# Fitting a minibinder to the sheet of a ubiquitin-like domain

A tyrosine stood out on one strand of the target, a ubiquitin-like domain-containing protein from Biomphalaria. Beside it lay a glutamine and a hydrophobic patch bordered by lysines. All structures and binding effects described here came from computation, and none was measured.

Target sequence: MTQEKEVMDDYDSASNYHEVPGYVPVELILQHSQNGTYSIVRVEFPLTTKVSILKQDMEKRLKIPPERQEWFYKGVVMQPYDTMLHRRVKVDDKIVVKEITATGH

Starting minibinder: MSEEERKGKEIYERLKNDPKFRALVDRIFKVGFIDFFQSLSREEKFALAKKLGIDAKSEEDVGDGLMDIIKFAIKERQ

Backbone model:
Amino acid sequence: MTQEKEVMDDYDSASNYHEVPGYVPVELILQHSQNGTYSIVRVEFPLTTKVSILKQDMEKRLKIPPERQEWFYKGVVMQPYDTMLHRRVKVDDKIVVKEITATGH
Amino acid sequence: MSEEERKGKEIYERLKNDPKFRALVDRIFKVGFIDFFQSLSREEKFALAKKLGIDAKSEEDVGDGLMDIIKFAIKERQ
Repeated sequence: MTQEKEVMDDYDSASNYHEVPGYVPVELILQHSQNGTYSIVRVEFPLTTKVSILKQDMEKRLKIPPERQEWFYKGVVMQPYDTMLHRRVKVDDKIVVKEITATGH
Repeated sequence: MSEEERKGKEIYERLKNDPKFRALVDRIFKVGFIDFFQSLSREEKFALAKKLGIDAKSEEDVGDGLMDIIKFAIKERQ
């Protein structure tokens, strides 16, 4: 049967971040380039998928190709090999996605 | 609403009409949140947190707390 338990009544319970079915809901804050415009969307991300793949998955929704997305958790860039689990992203945490311009200069 | 979100909203509502706070928000929007935050020294981050009433034990807490406030400005400008 499922392993959902009513046992999670404990003070230091992990109900929000322990092995919830492989996903974490986050608030994704998109910082659009050049015009000071932001968008906020709520997204559920798989815990063990690399950020490089998540950028690809988000391309259609954000309308930004992966190579123009820079992801930050708590002000620190997320590397392509990072995962939500590795960075210990918790339920309802914020991830800022900065849209990168292709100035090259 | 989470406690962090509630605290951010409370601070925003108290400060939204303060000219210094409005100037801060305008600068963040113009420069970009990430670029603004990364331009601050550790000392400047904690000084900002103190001015805004963010209870921060780390630079990351300052960033989280600041975004929890700024997101209400974002919502109002949409």

The binder's helix 3 lay over the target's Gln31, Tyr38, Phe72 and Val96, while helix 5 ran past target Lys74, Lys94 and Ile40. Each new design was made from the best design so far and compared with it.

## Helix 3 and its approach

Changing glycine 32 to leucine and aspartate 35 to glutamate sharply reduced predicted target engagement. Binder Gly32 had grazed target Gln31 and Tyr38, and binder Asp35 had formed a salt bridge with target Lys98. The variant found no reliable binding position, and this design could not separate the two substitutions.

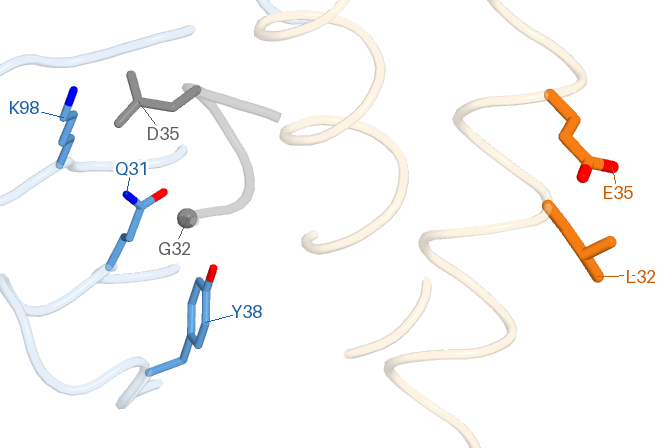
Glycine 32 to leucine and aspartate 35 to glutamate, overlaid on the earlier pose near Gln31, Tyr38 and Lys98, with old side chains gray, new ones orange and target residues blue. These views use one predicted model apiece and draw its polar contacts as dashes; only those that persist from model to model count as bonds in the text.

With isoleucine 28 to valine and isoleucine 34 to glutamate, predicted recognition was far poorer. The binder's Ile28 had hydrogen-bonded through its backbone to target Tyr38, while its Ile34 had rested against target Phe72 and Val96. No convincing complex emerged. Burying a charge was a plausible cause, though the valine may have contributed.

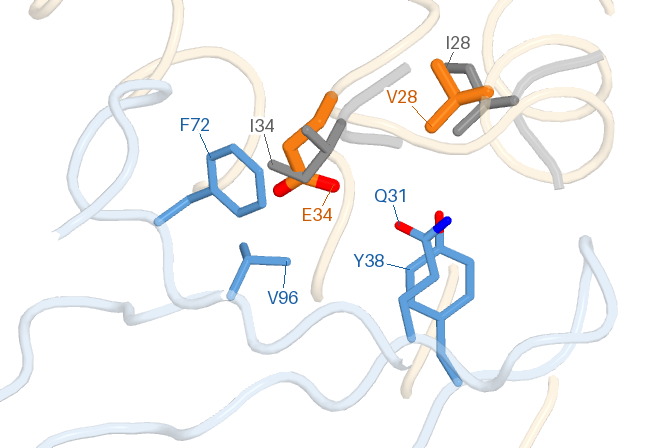
Isoleucine 28 to valine and isoleucine 34 to glutamate, with target Gln31, Tyr38, Phe72 and Val96.

Isoleucine 34 to aspartate, alone, greatly destabilized the modelled complex, leaving its arrangement uncertain. The isoleucine had provided nonpolar contact with target Phe72 and Val96 and a backbone hydrogen bond to Gln31. A carboxylate there would probably give up water without gaining a suitable partner.

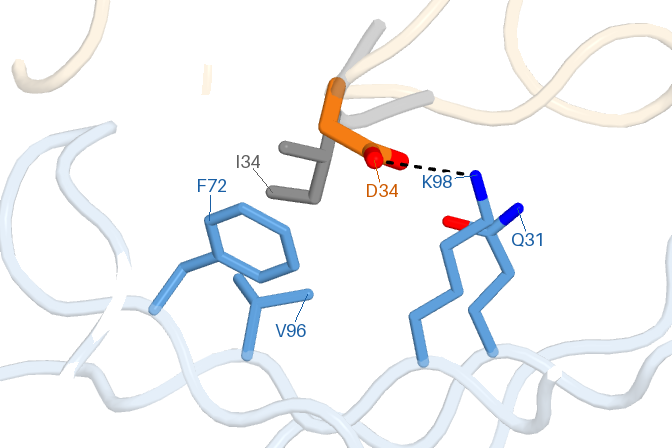
Isoleucine 34 to aspartate, with target Gln31, Phe72, Val96 and Lys98.

The predicted effect of phenylalanine 33 to isoleucine on binding was neutral. Both residues leaned on target Tyr38 and made backbone hydrogen bonds to it and to Gln31. Binder Phe29 gained a backbone bond to that tyrosine, while binder Ile34 lost its own to the glutamine. The ring seemed dispensable, but the starting design remained the best so far.

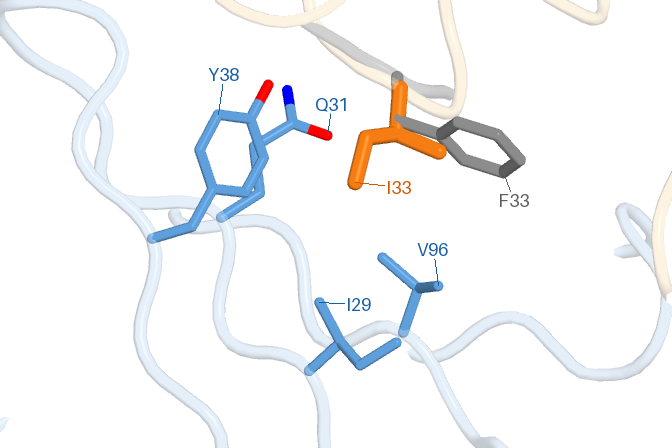
Phenylalanine 33 to isoleucine, with target Ile29, Gln31, Tyr38 and Val96.

## Helix 5 and the region before helix 3

Isoleucine 28 to asparagine with methionine 67 to arginine greatly reduced computed engagement. Binder Met67, in helix 5, had lain against target Ile29 and Lys94, and the variant could not be placed with confidence. Arginine may have been repelled by the lysine, or asparagine may have disturbed helix 2 where it met target Tyr38.

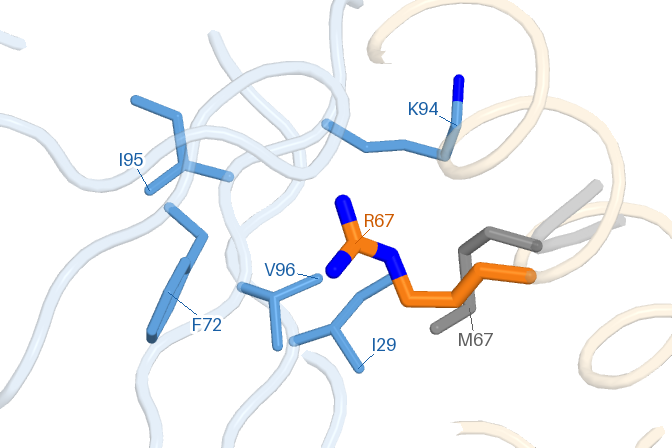
Methionine 67 to arginine, overlaid on the earlier pose near target Ile29, Phe72, Lys94 and Val96.

In the lysine 71 to tryptophan variant, predicted recognition was intact. A salt bridge to target Glu27 gave way to ring contacts with Glu27, Ile29, Ile40 and Lys94, while binder Asp64 lost its bridge to that lysine. Gains and losses apparently balanced, and the substitution was not kept.

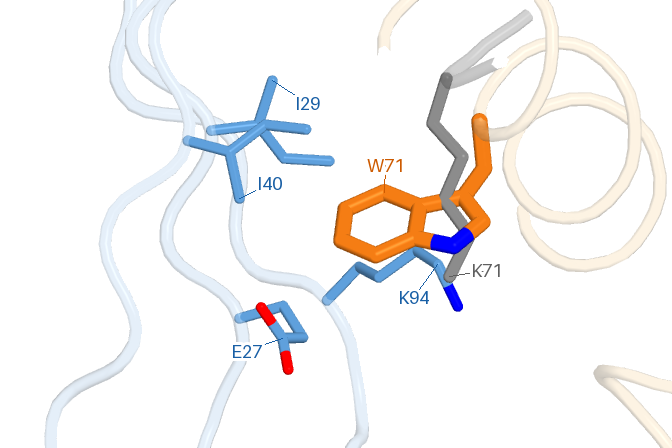
Lysine 71 to tryptophan, with target Glu27, Ile29, Ile40 and Lys94.

Glycine 32 to glutamate strongly destabilized the predicted complex, and no dependable pose remained. This loop glycine had only brushed target Gln31 and Tyr38. Since the design carrying leucine here had also fared badly, the loop probably needed glycine's small size or its unusual backbone freedom.

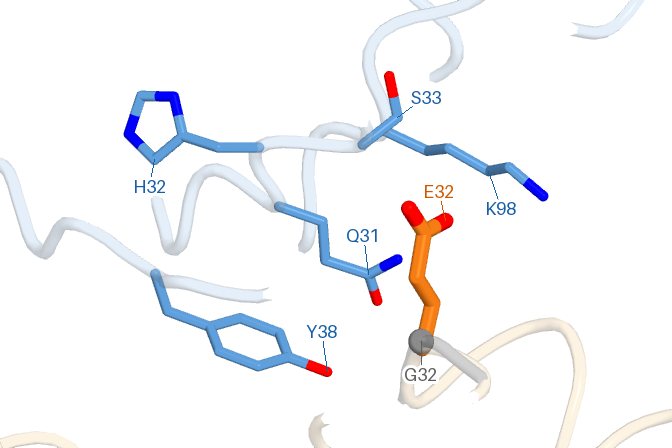
Glycine 32 to glutamate, with target Gln31, His32, Ser33, Tyr38 and Lys98.

The effect of methionine 67 to glutamate on predicted binding was strongly positive. The side chain stayed against target Lys94 but exchanged Ile29 for Val96, which binder Phe33 now touched too. Negative charge probably suited this lysine-rich area, although the glutamate showed no salt bridge. This became the best design so far.

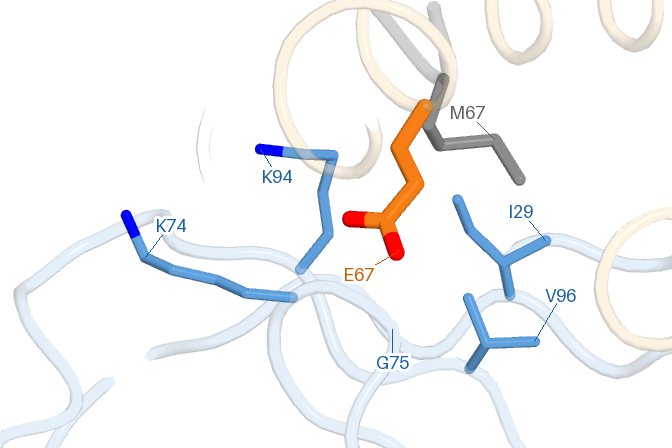
Methionine 67 to glutamate, with target Ile29, Lys74, Lys94 and Val96.

Aspartate 68 to isoleucine reduced modelled engagement by a wide margin. The aspartate had formed a salt bridge with target Lys94, which the isoleucine scarcely reached. Binder Asp64 also lost its bridge to that lysine, and binder Lys71 came close with its like charge. A new bridge from binder Glu5 evidently did not compensate.

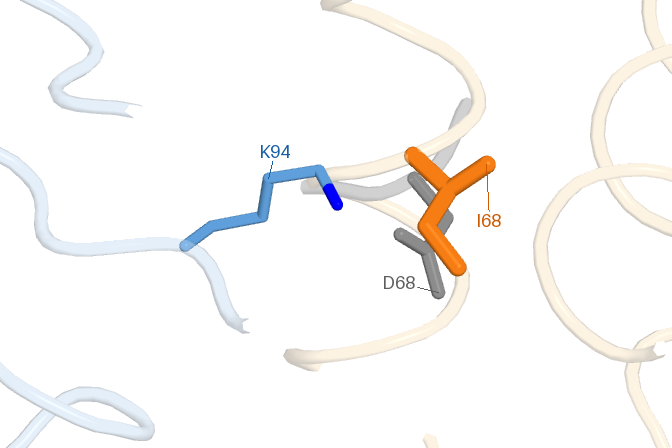
Aspartate 68 to isoleucine, with target Lys94.

In the aspartate 68 to serine variant, computed recognition was about the same. Serine replaced the salt bridge with a hydrogen bond to target Lys94. Read alongside the isoleucine result, this suggested that the lysine needed a polar partner here, with a full charge optional. Aspartate was retained.

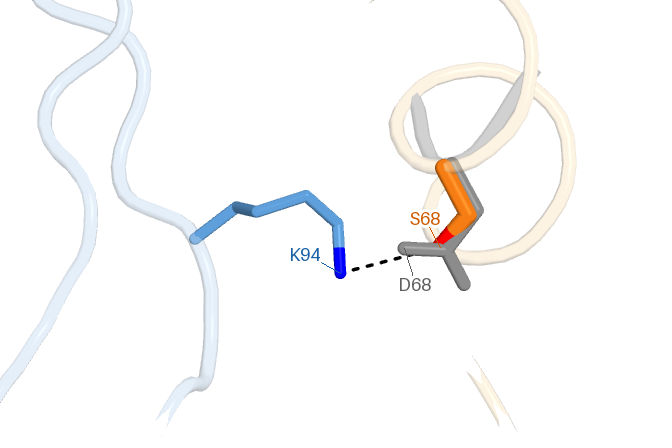
Aspartate 68 to serine, with target Lys94.

## Helices 1 to 3 and the strand edge

Glycine 8 to alanine with phenylalanine 29 to leucine destabilized the predicted complex. Binder position 8 had no lasting target contact either way. At position 29, leucine still met target Tyr38, but a backbone hydrogen bond shifted from target Gly36 to that tyrosine. Helix 3 also lost touch with target Val96 and Gly75, hinting at a change in seating that either substitution could have caused.

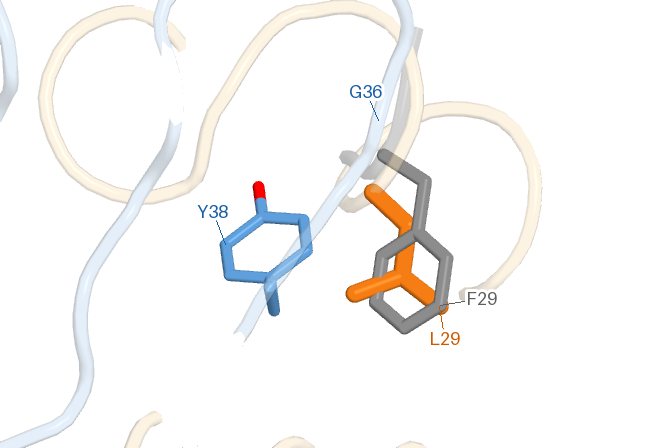
Phenylalanine 29 to leucine, with target Gly36 and Tyr38.

The predicted effect of phenylalanine 29 to tyrosine with isoleucine 34 to valine was strongly negative. The new tyrosine kept its predecessor's contacts with target Gly36 and Tyr38, and valine still reached target Gln31, Phe72 and Val96. The contacts therefore explained neither the loss nor which substitution caused it.

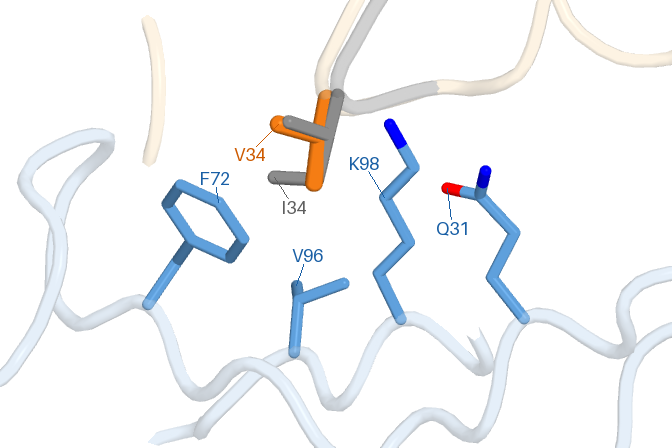
Isoleucine 34 to valine, with target Gln31, Phe72, Val96 and Lys98.

Aspartate 35 to glutamate, this time alone, improved predicted engagement. The longer side chain kept the salt bridge to target Lys98, lay against that lysine and added a hydrogen bond to target Gln31. Extra reach was the likely benefit, which cast suspicion on leucine 32 in the first design. This became the best design so far.

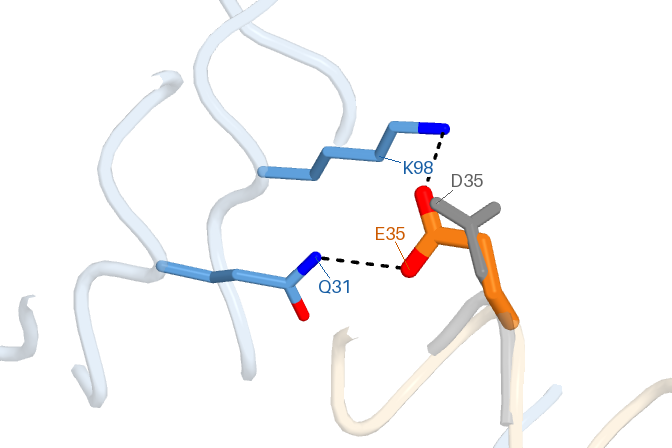
Aspartate 35 to glutamate, with target Gln31 and Lys98.

With valine 31 to methionine and glutamate 35 to lysine, modelled recognition was much poorer. Binder Val31 had only skimmed target Asn35, and methionine made no stable contact. The new lysine lost the glutamate's links to target Gln31 and Lys98. Charge reversal was the likelier cause, though it was not tested separately.

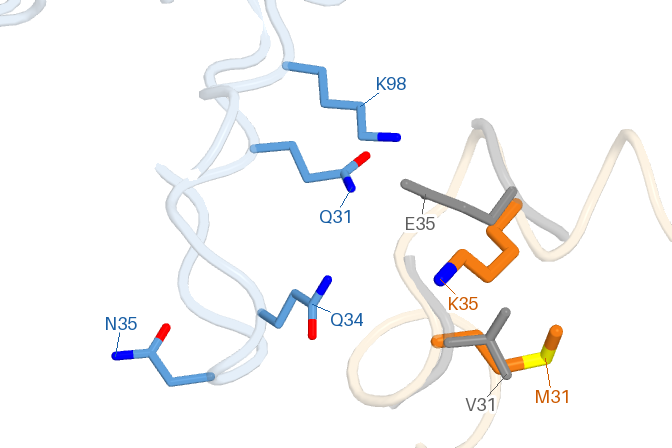
Valine 31 to methionine and glutamate 35 to lysine, with target Gln31, Asn35 and Lys98.

Phenylalanine 37 to tyrosine left the predicted complex about as stable as before. Either ring rested on Gly75 in a target loop, and the hydroxyl found no evident partner. The best design so far stood.

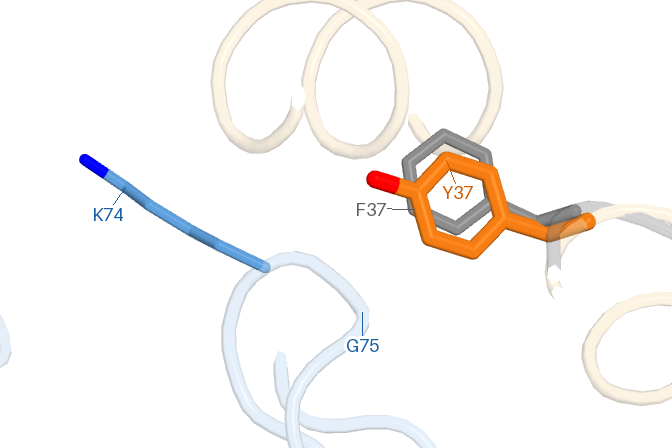
Phenylalanine 37 to tyrosine, with target Lys74 and Gly75.

## Along helices 3 and 5

The computed effect of glutamate 76 to aspartate was neutral. Neither residue made sustained contact with the target, so shortening this helix 5 side chain presumably mattered little. It was not carried forward.

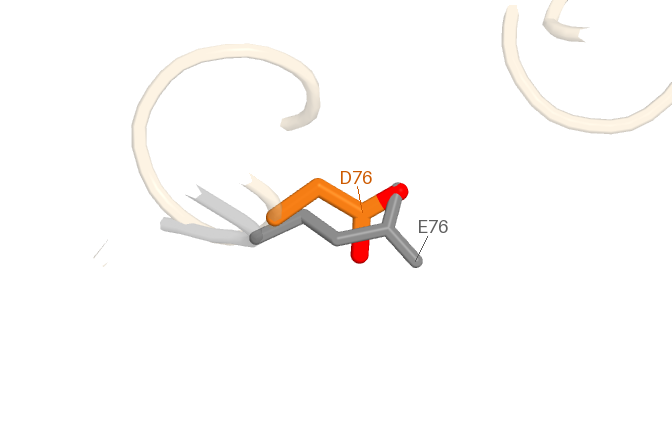
Glutamate 76 to aspartate, with no target residue near enough to draw.

Phenylalanine 33 to leucine gave comparable predicted engagement. The backbone hydrogen bonds to target Gln31 and Tyr38 persisted, while the side chain's contact moved from Val96 to Tyr38. As with isoleucine, an aliphatic group seemed sufficient, but phenylalanine stayed.

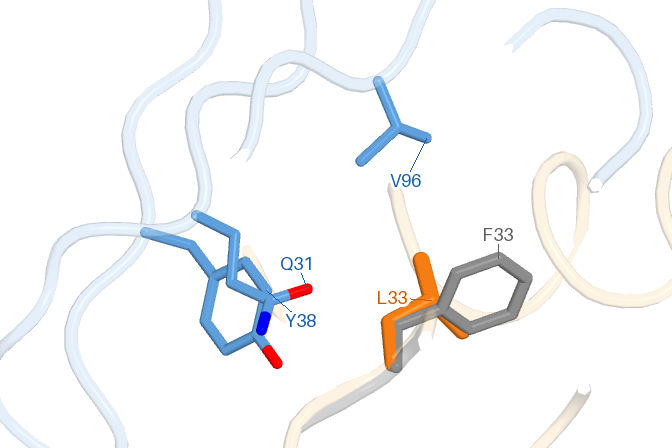
Phenylalanine 33 to leucine, with target Gln31, Tyr38 and Val96.

With phenylalanine 37 to tyrosine and glycine 63 to alanine, predicted recognition was better. The ring still lay on target Gly75, while alanine reached target Lys74, where glycine had made no regular contact. Because the tyrosine alone had been neutral, the gain probably came from the added methyl, which may also have steadied helix 5. Both substitutions entered the best design so far.

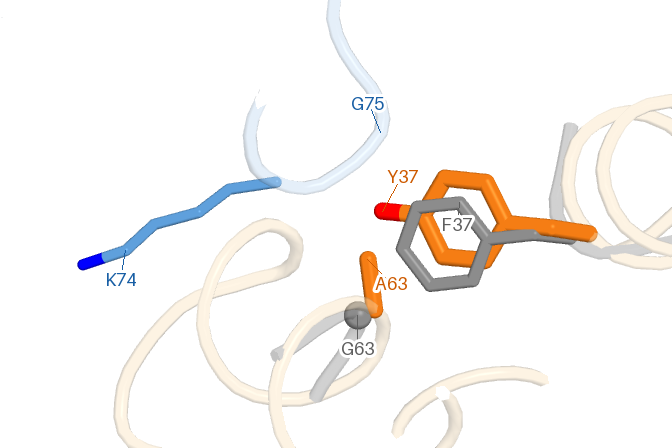
Phenylalanine 37 to tyrosine and glycine 63 to alanine, with target Lys74 and Gly75.

Lysine 75 to leucine left the modelled complex's stability essentially unchanged. Both side chains touched target Ile40, suggesting that this contact relied on hydrocarbon rather than charge. Lysine was retained.

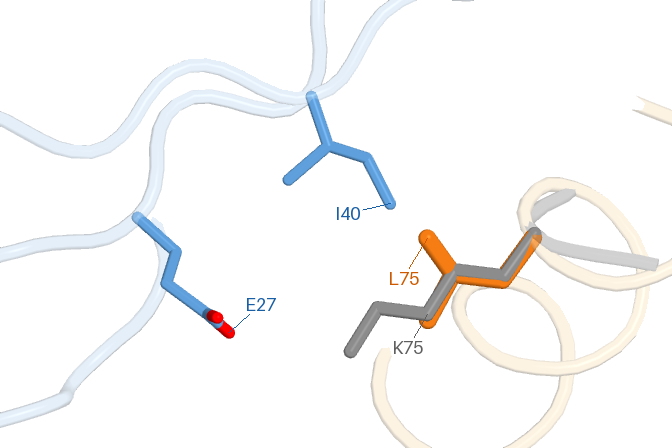
Lysine 75 to leucine, with target Glu27 and Ile40.

## The assembled interface

The best design overall combined aspartate 35 to glutamate, phenylalanine 37 to tyrosine, glycine 63 to alanine and methionine 67 to glutamate. Its interface was modelled with confidence, and it was predicted to bind far better than the starting design.

Final minibinder: MSEEERKGKEIYERLKNDPKFRALVDRIFKVGFIEFYQSLSREEKFALAKKLGIDAKSEEDVADGLEDIIKFAIKERQ

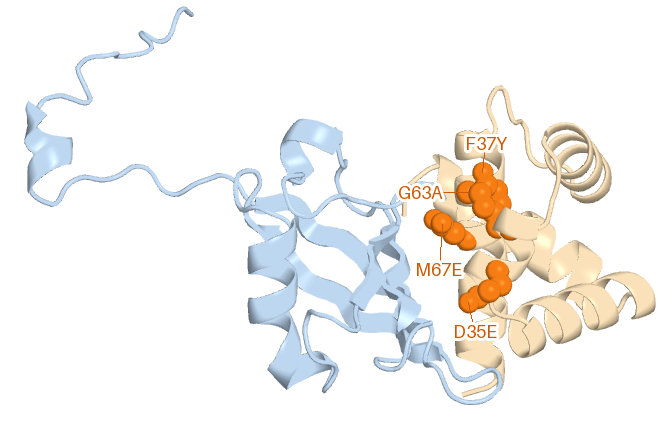
The final complex, with the target pale blue, the binder pale orange and the substituted side chains as orange spheres.

The predictions favored a hydrophobic center ringed by polar partners for the target's lysines. At the center, binder Ile34 covered target Phe72 and Val96, next to Gly32 in the loop. The binder's backbone at 28, 33 and 34 hydrogen-bonded to target Tyr38 and Gln31, and position 33 accepted phenylalanine, isoleucine or leucine. Binder Ile28 and Phe29 were changed only in pairs, so their individual needs remained uncertain.

Around the rim, the models preferred glutamate at binder position 35 for target Lys98 and Gln31, glutamate at 67 beside target Lys94, aspartate or serine at 68, and probably alanine at 63 against target Lys74. Binder positions 37, 71, 75 and 76 tolerated the substitutions tried. The predictions argued against an acid at 34, a large side chain at 32, a hydrophobic residue at 68 and, less certainly, positive charge at 35 or 67.